# Mutations in a minibinder directed at a clan AA aspartic protease

Target, a clan AA aspartic protease from unclassified Bacteroidota: MPETKEAPRLTRNPDDCMGEIRAAMQLENADDRAVFERGYAGEDEIRTVETEGVVDTGSRPGLVIPRGLADRLGVRTQHTTEVGYADGRTATLDVVGPINVTIEERTIVVDAFVLPEDGVPLIGQIVLERLDLRADCAEQRLVAPPESPDGPVLPIR

Starting binder, 63 residues: SDALESYFRYEAVEDGKRVNGILFMGRNKKGKELYFIVPVPKFDDESFDKALAAFEKYVEENQ

Modelled complex:
């Protein structure tokens, strides 16, 4: 009996395992990858970060990363938006990319919101959906559905 | 909340101190996307409910 284990009290959505699952991921600058694939650069020139992200299936954005990580990737600011704070101030919330995200040997391209503060990367539901991965709260891990154990079947050139 | 579409909890460093926060995302009645950050002392139901109330007030002020 898990008498000493803390229940996941912060989850507001039955399908939301916020904070319960962490996943290793590789992030890379997608522009660098394209330059390499066209023969203009070496593979060692692709800016890449190996990190861990917290899975948040209730998240609307696909990926949220800290500023320091965005700087290491060298990705471009795609657009900006405004964020408010409880103390009445406002700030800019940058969206950067494109980023190739690899989790469980599955890769997609997304943009990411940049946290105004440094923090832990967050993996949102759009990333999981596009990678065809699901959060398994009981096993505290990401799993592939039985229909596509190797990832999405969409054609890639 | 009618306005709330998603949220993230996060841990960060602000001025050398660890802080906990919740980023709320939603829309007002006109469909405008609104983003709002609330620092919290910890991630529990009481803190979430207070933070959500602050977001809802922010949405009302930004119709």
């Amino acid at each position: 009996m898990p008498e000493t284990k803390e229940a996941p009290r912060l989850t507001r959505n039955p399908d939301d395992c916020m904070g319960e699952i962490r996943a290793a991921m590789q992030l890379e600058n997608a522009d660098d990858r394209a330059v390499f694939e066209r023969g203009y650069a070496g593979e060692d020139e692709i800016r890449t970060v190996e990190t861990e992200g917290v899975v948040d299936t209730g998240s609307r954005p696909g990926l949220v990363i800290p500023r320091g990580l965005a700087d290491r990737l060298g990705v471009r600011t795609q657009h900006t938006t405004e964020v408010g704070y409880a103390d009445g101030r406002t700030a800019t919330l940058d969206v950067v990319g494109p980023i190739n995200v690899t989790i469980e040997e599955r890769t997609i391209v997304v943009d990411a919101f940049v946290l105004p503060e440094d923090g832990v990367p967050l993996i949102g539901q759009i990333v999981l959906e596009r990678l065809d991965l699901r959060a398994d709260c009981a096993e505290q891990r990401l799993v592939a559905p039985p229909e596509s154990p190797d990832g999405p079947v969409l054609p890639i050139r | 909340s009618d306005a709330l579409e998603s949220y993230f909890r996060y841990e960060a460093v602000e001025d050398g101190k660890r802080v906990n926060g919740i980023l709320f995302m939603g829309r007002n009645k006109k469909g405008k996307e609104l983003y709002f950050i609330v620092p919290v002392p910890k991630f529990d139901d009481e803190s979430f409910d207070k933070a959500l109330a602050a977001f809802e007030k922010y949405v009302e002020e930004n119709q």

The binder's first strand lies along target residues Ser59 to Pro61 and the loop around Leu115 to Asp118. Its third strand pairs with the target backbone at Gly84 and Ala86. All structures and binding changes here are computed predictions, not measurements. Each candidate is made from, and compared with, the best so far, called the working design.

## Phe36Trp + Val38Trp

Binder Phe36 rests on target Gly84, Tyr85 and Ala86, and Val38 on target Ala86. Changing both to tryptophan is expected to hurt greatly. No reliable binding arrangement emerges, perhaps because two bulky rings crowd the paired strands.

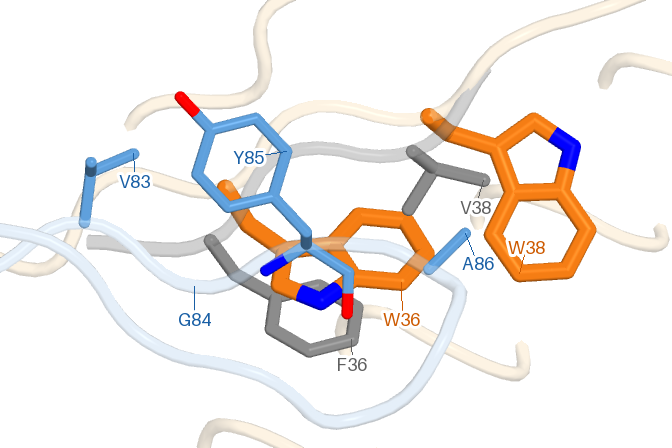
Phe36Trp + Val38Trp beside target Val83 to Ala86, with old side chains gray, new ones orange and target residues blue. These views use one predicted model apiece and draw its polar contacts as dashes; the text follows the consensus of the predictions, so the two can differ.

## Tyr7Phe + Tyr35Glu

Binder Tyr7 hydrogen-bonds to target Asp16, while Tyr35 contacts target Thr81, Val83, Leu93 and Phe113 and pairs with the Gly84 backbone. This candidate is expected to hurt severely, and its placement is uncertain. A carboxylate probably suits that largely nonpolar patch poorly, though the lost Tyr7 hydroxyl may contribute.

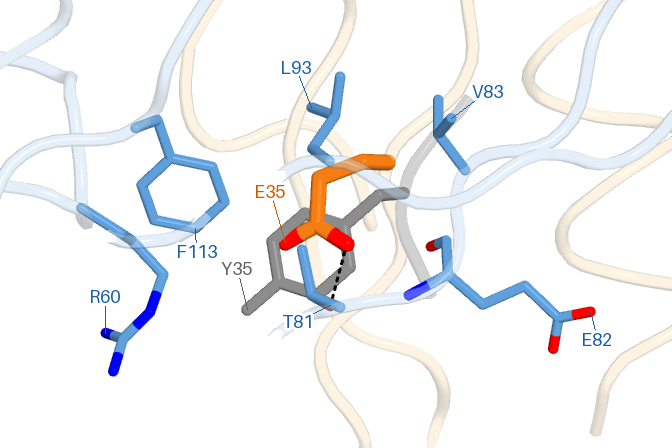
Tyr35Glu with target Thr81, Val83, Leu93 and Phe113.

## Ser6Asp + Leu34Ile

Binder Ser6 touches target Ser59 and Arg60, hydrogen-bonding to the latter's backbone; Leu34 has no consistent contact. The pair is expected to help and enters the working design.

Asp6 keeps the hydrogen bond and lies against target Arg60 and Pro61, while Ile34 stays uninvolved. Binder Leu23 gains contact with target Leu93, and Glu5 loses its salt bridge to target Arg60. A short acid beside arginine is plausibly favorable, but neither mutation is tested alone.

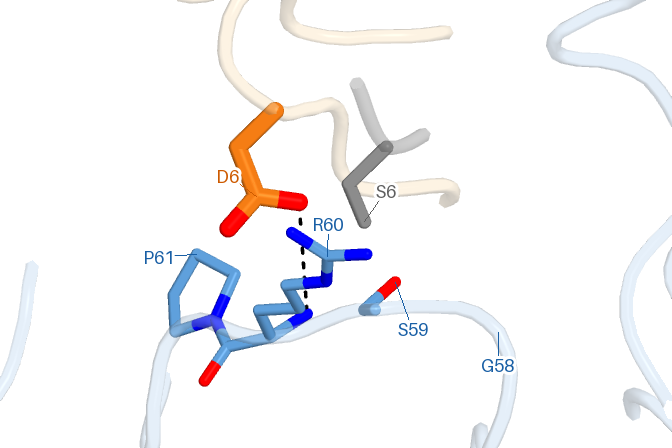
Ser6Asp with target Gly58 to Pro61.

## Phe8Trp + Asp49Ser

Binder Phe8 sits among target Ser59, Pro61, Val64 and Leu122; Asp49 now lacks a steady partner. These mutations are expected to hurt. Trp8 trades target Leu122 for Phe113, and binder Arg9 loses a salt bridge to target Asp16. The larger ring may fit this hydrophobic pocket less well.

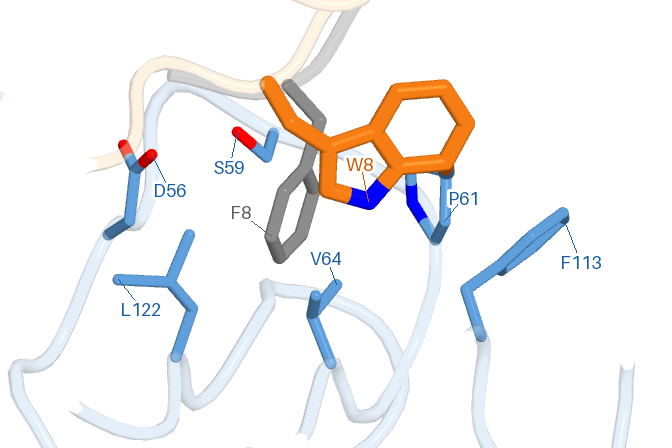
Phe8Trp with target Ser59, Pro61, Val64, Phe113 and Leu122.

## Gly21Lys

Binder Gly21, in the second strand, makes no lasting target contact. Lysine here is expected to help, and it is carried forward.

Lys21 lies against target Glu117 and forms a salt bridge with it. Binder Tyr10 gains a hydrogen bond to the same glutamate, and Ala12 also settles against it. The long, positive side chain probably helps organize this acidic loop against the binder.

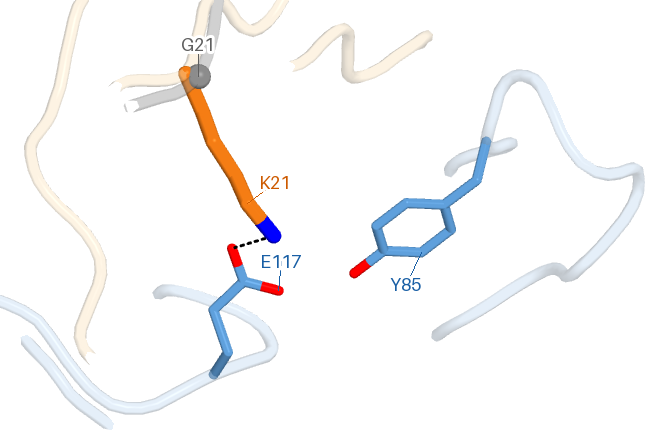
Gly21Lys with target Tyr85 and Glu117.

## Arg9Leu + Phe36Trp

Binder Arg9 forms salt bridges with target Asp16 and Asp56 and touches Met18; Phe36 covers target Gly84 to Ala86. The expected effect is to hurt binding. Trp36 keeps its neighbors and adds a hydrogen bond to the target Tyr85 backbone, but Leu9 contacts only target Leu10. Binder Glu11 also loses its backbone bond to target Val120. The lost polar contacts may outweigh the gain.

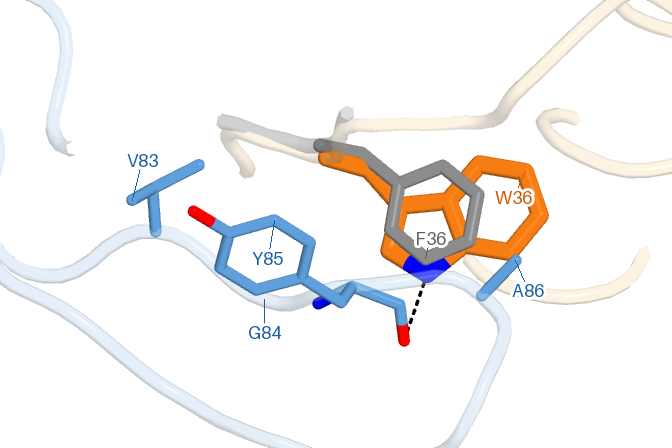
Phe36Trp with target Val83 to Ala86.

## Asp6Glu + Tyr58Ser

Binder Asp6 now forms a salt bridge with target Arg60 and touches Pro61, while Tyr58 grazes target Gly84. This combination is expected to hurt. Glu6 retains only target Pro61, which binder Met25 loses, and Ser58 has no regular contact. The longer acid may misplace its charge, although the missing tyrosine could also matter.

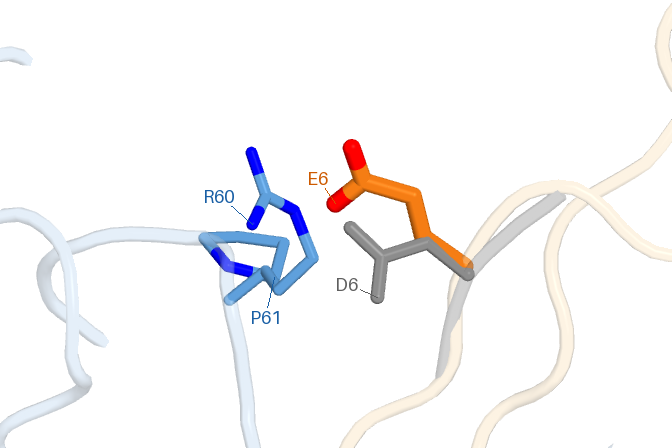
Asp6Glu with target Arg60 and Pro61.

## Glu11Gln + Phe43Lys

Binder Glu11 has a salt bridge to target Arg22 and a backbone bond to Val120; Phe43, in a loop, touches target Met18. Together the mutations are expected to help, and both are kept.

Gln11 preserves the backbone bond and rests against target Val120. Lys43 makes no steady contact, and salt bridges from binder position 11 to target Arg22 and from binder Arg9 to target Asp56 disappear. These contacts do not readily explain the gain.

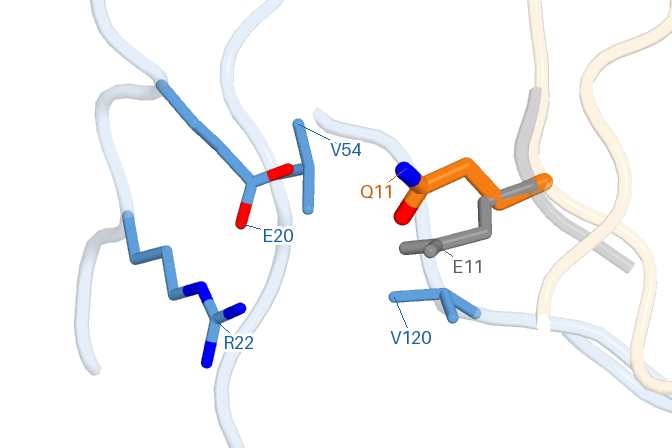
Glu11Gln with target Glu20, Arg22, Val54 and Val120.

## Glu5Ala + Lys21Ser

Binder Glu5 only brushes target Arg60, whereas Lys21 is salt-bridged to target Glu117. The candidate is expected to hurt substantially. Ala5 skims target Ala7, Ser21 has no steady partner, and binder Tyr10 stops resting on target Glu117. The weakened hold on that glutamate is the likelier cause.

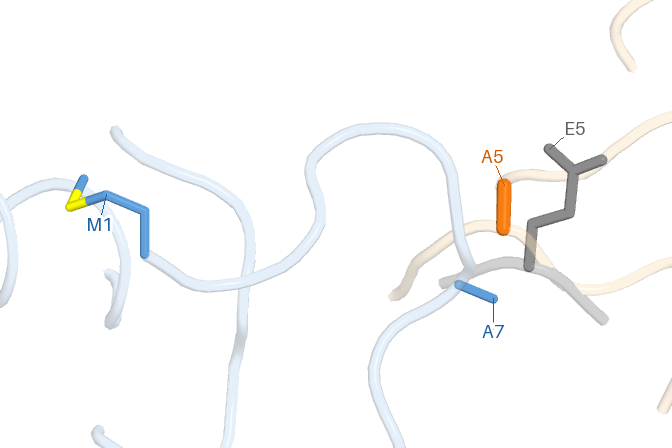
Glu5Ala with target Met1 and Ala7.

## Lys21Gln

Glutamine replaces the binder lysine that pairs with target Glu117. On its own, this is expected to hurt. Gln21 makes only glancing contact with target Tyr85 and Glu117. Binder Tyr10 loses its packing against target Glu117, and Met25 against target Phe113. A long polar side chain apparently cannot substitute for the charge.

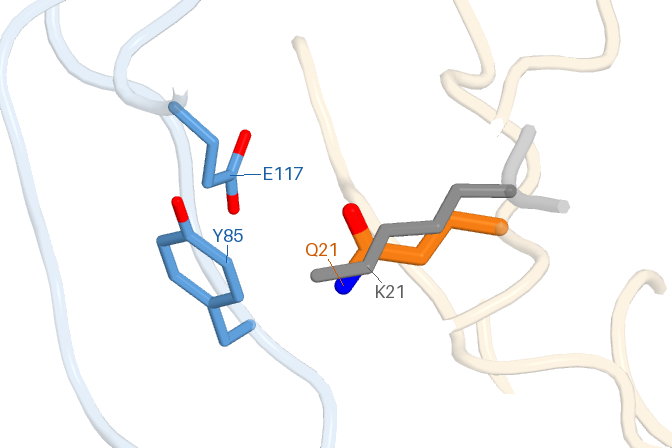
Lys21Gln with target Tyr85 and Glu117.

## Lys21Arg + Phe36Tyr

Binder Lys21 engages target Glu117, and Phe36 lies over target Gly84 to Ala86. These conservative mutations are expected to hurt. Tyr36 keeps the same neighbors, and Arg21 keeps the salt bridge but approaches target Arg89. Binder Val13 no longer rests on target Asp118. Repulsion between the arginines is one possible cause; the added hydroxyl is another.

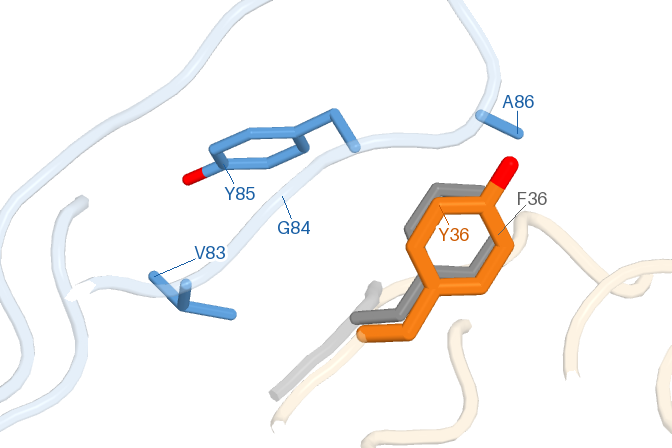
Phe36Tyr with target Val83 to Ala86.

## Ala12Leu + Ile37Leu

Binder Ala12 touches target Glu117. Ile37 contacts target Val83, Tyr85 and Pro116, with backbone bonds to Gly84 and Ala86. Two leucines here are expected to hurt badly.

Leu37 retains only target Tyr85 and the Gly84 bond. Leu12 still meets target Glu117, but backbone bonds from binder Gln11 to target Val120 and binder Val13 to target Asp118 vanish. Both strands seem to fit less well.

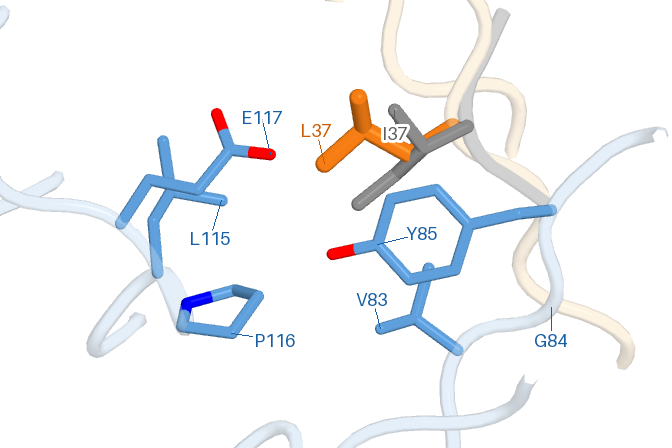
Ile37Leu with target Val83, Gly84, Tyr85 and Pro116.

## Tyr10His + Lys21Asn

Binder Tyr10 lies on target Leu115 and Glu117, hydrogen-bonding to the latter, which also pairs with binder Lys21. The mutations are expected to hurt by a wide margin. His10 keeps only target Leu115, and Asn21 hardly reaches target Glu117. Removing both polar links probably loosens the loop, where binder Val13 also loses packing against target Asp118.

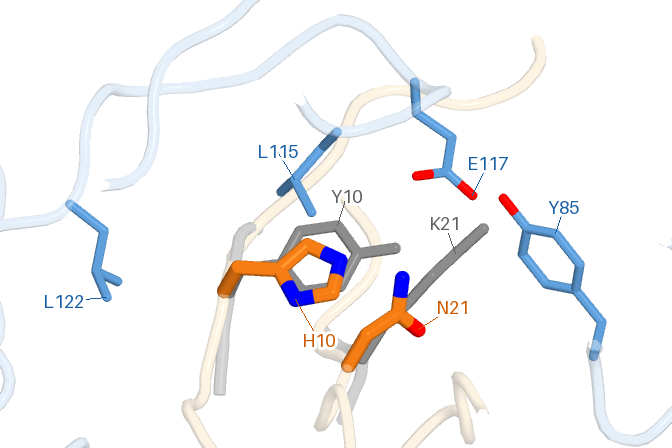
Tyr10His + Lys21Asn with target Tyr85, Leu115, Glu117 and Leu122.

## Tyr7Phe + Leu23Ser

Binder Tyr7 now lightly touches target Gly58, Ser59 and Pro61, while Leu23 meets target Leu93. This pairing is expected to hurt. Phe7 contacts target Pro8, and Ser23 lacks a steady partner. Losing the hydrophobic leucine contact is a plausible reason, though the effects are not separated.

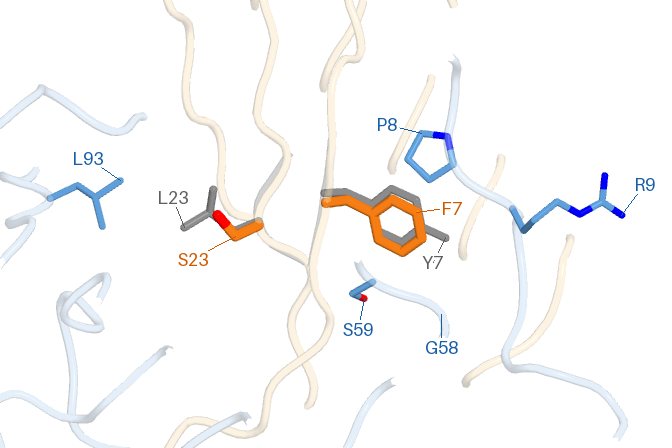
Tyr7Phe + Leu23Ser with target Pro8, Gly58, Ser59 and Leu93.

## Val13Glu + Phe36Leu

Binder Val13 rests on target Asp118 and Gly119, with a backbone bond to Asp118; Phe36 spans target Gly84 to Ala86. The changes are expected to hurt sharply, leaving no dependable model of the complex. Glutamate may be repelled by the acidic loop, and leucine may cover the strand less well than a flat ring.

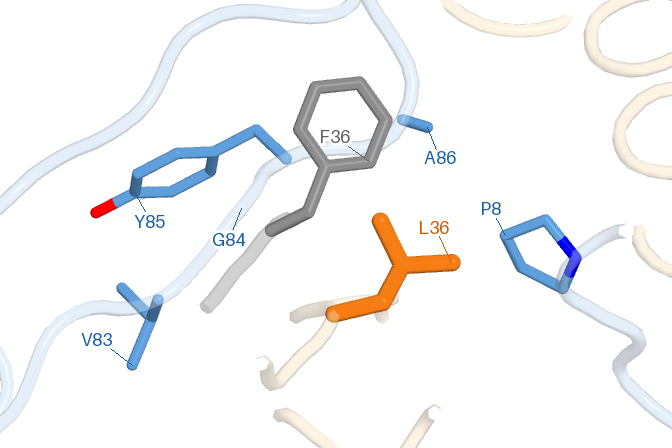
Phe36Leu with target Val83 to Ala86.

## Glu5Lys

This mutation reverses the charge of binder Glu5, which only just reaches target Arg60. It is expected to make little difference and is not adopted. Lys5 has no consistent contact, suggesting a peripheral position and supporting Lys21Ser as the main liability in Glu5Ala + Lys21Ser.

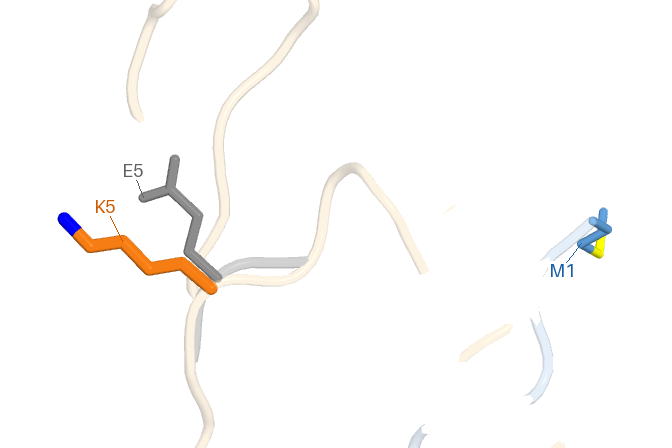
Glu5Lys with target Met1.

## Leu23Tyr + Tyr58Arg

Binder Leu23 contacts target Leu93, and Tyr58, in the helix, contacts target Gly84. Mutating both is expected to hurt considerably. Tyr23 still meets target Leu93, while Arg58 only grazes target Gly84. Such modest contact changes leave the size of the loss unexplained.

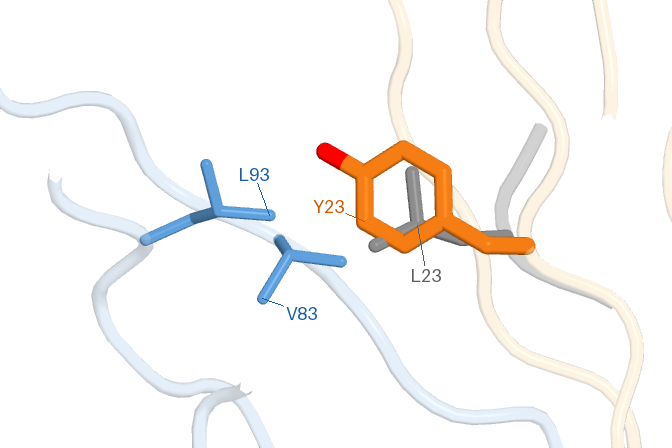
Leu23Tyr with target Val83 and Leu93.

## Ala12Leu

Binder Ala12, lying against target Glu117, now becomes leucine by itself. This is expected to hurt greatly. Leu12 keeps that contact, but the backbone bonds to target Val120 and Asp118 are lost again, as is binder Tyr10's packing against target Glu117. The extra bulk probably pushes the loop away. It could account for the earlier double mutant's loss, leaving the cost of Ile37Leu uncertain.

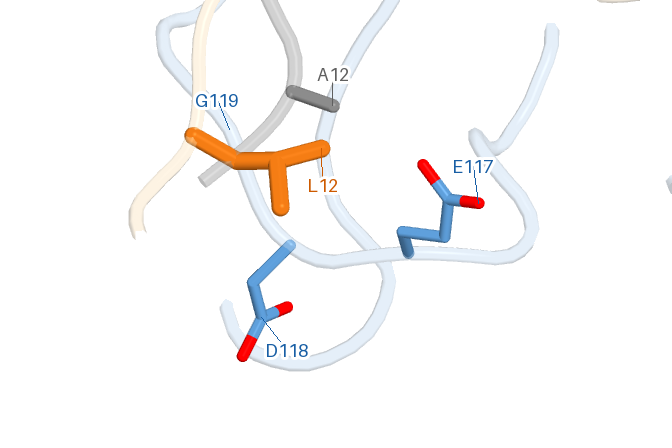
Ala12Leu with target Glu117, Asp118 and Gly119.

## What the target favors

The best design carries Ser6Asp + Glu11Gln + Gly21Lys + Leu34Ile + Phe43Lys. It is predicted to bind far better than the starting design, with a confidently modelled interface.

Final binder: SDALEDYFRYQAVEDGKRVNKILFMGRNKKGKEIYFIVPVPKKDDESFDKALAAFEKYVEENQ

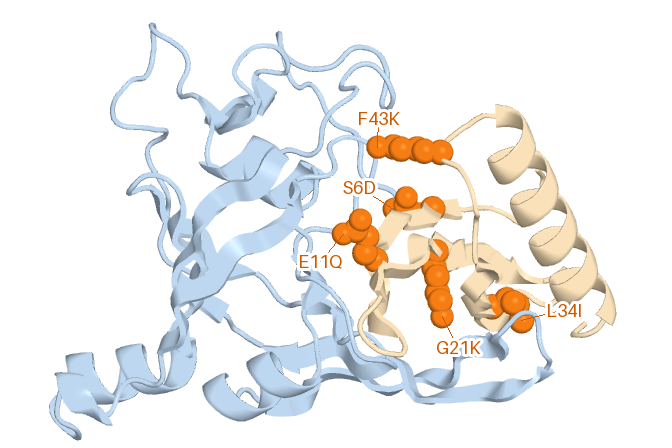
The final complex, with the target pale blue, the binder pale orange and side chains that differ from the start as orange spheres.

The predictions favor close backbone pairing on two fronts: binder Gln11 and Val13 with target Val120 and Asp118, and binder Tyr35 and Ile37 with target Gly84 and Ala86. The clearest side-chain preferences, each supported by single mutations, surround target Glu117: lysine at binder position 21 and a small alanine at 12. Binder Tyr10 adds a hydrogen bond there.

Paired mutations give less certain support for binder Asp6 beside target Arg60, Phe8 in the target's Pro61, Val64 and Leu122 pocket, and Leu23 against target Leu93. They also favor keeping binder Tyr35, Phe36 and Ile37 along the target strand, with Tyr58 nearby. Binder position 5 appears tolerant.

The predictions argue against bulk at binder position 12 and neutral replacements for Lys21. More tentatively, they disfavor acids at 13 or 35 and larger rings at 8 or 36.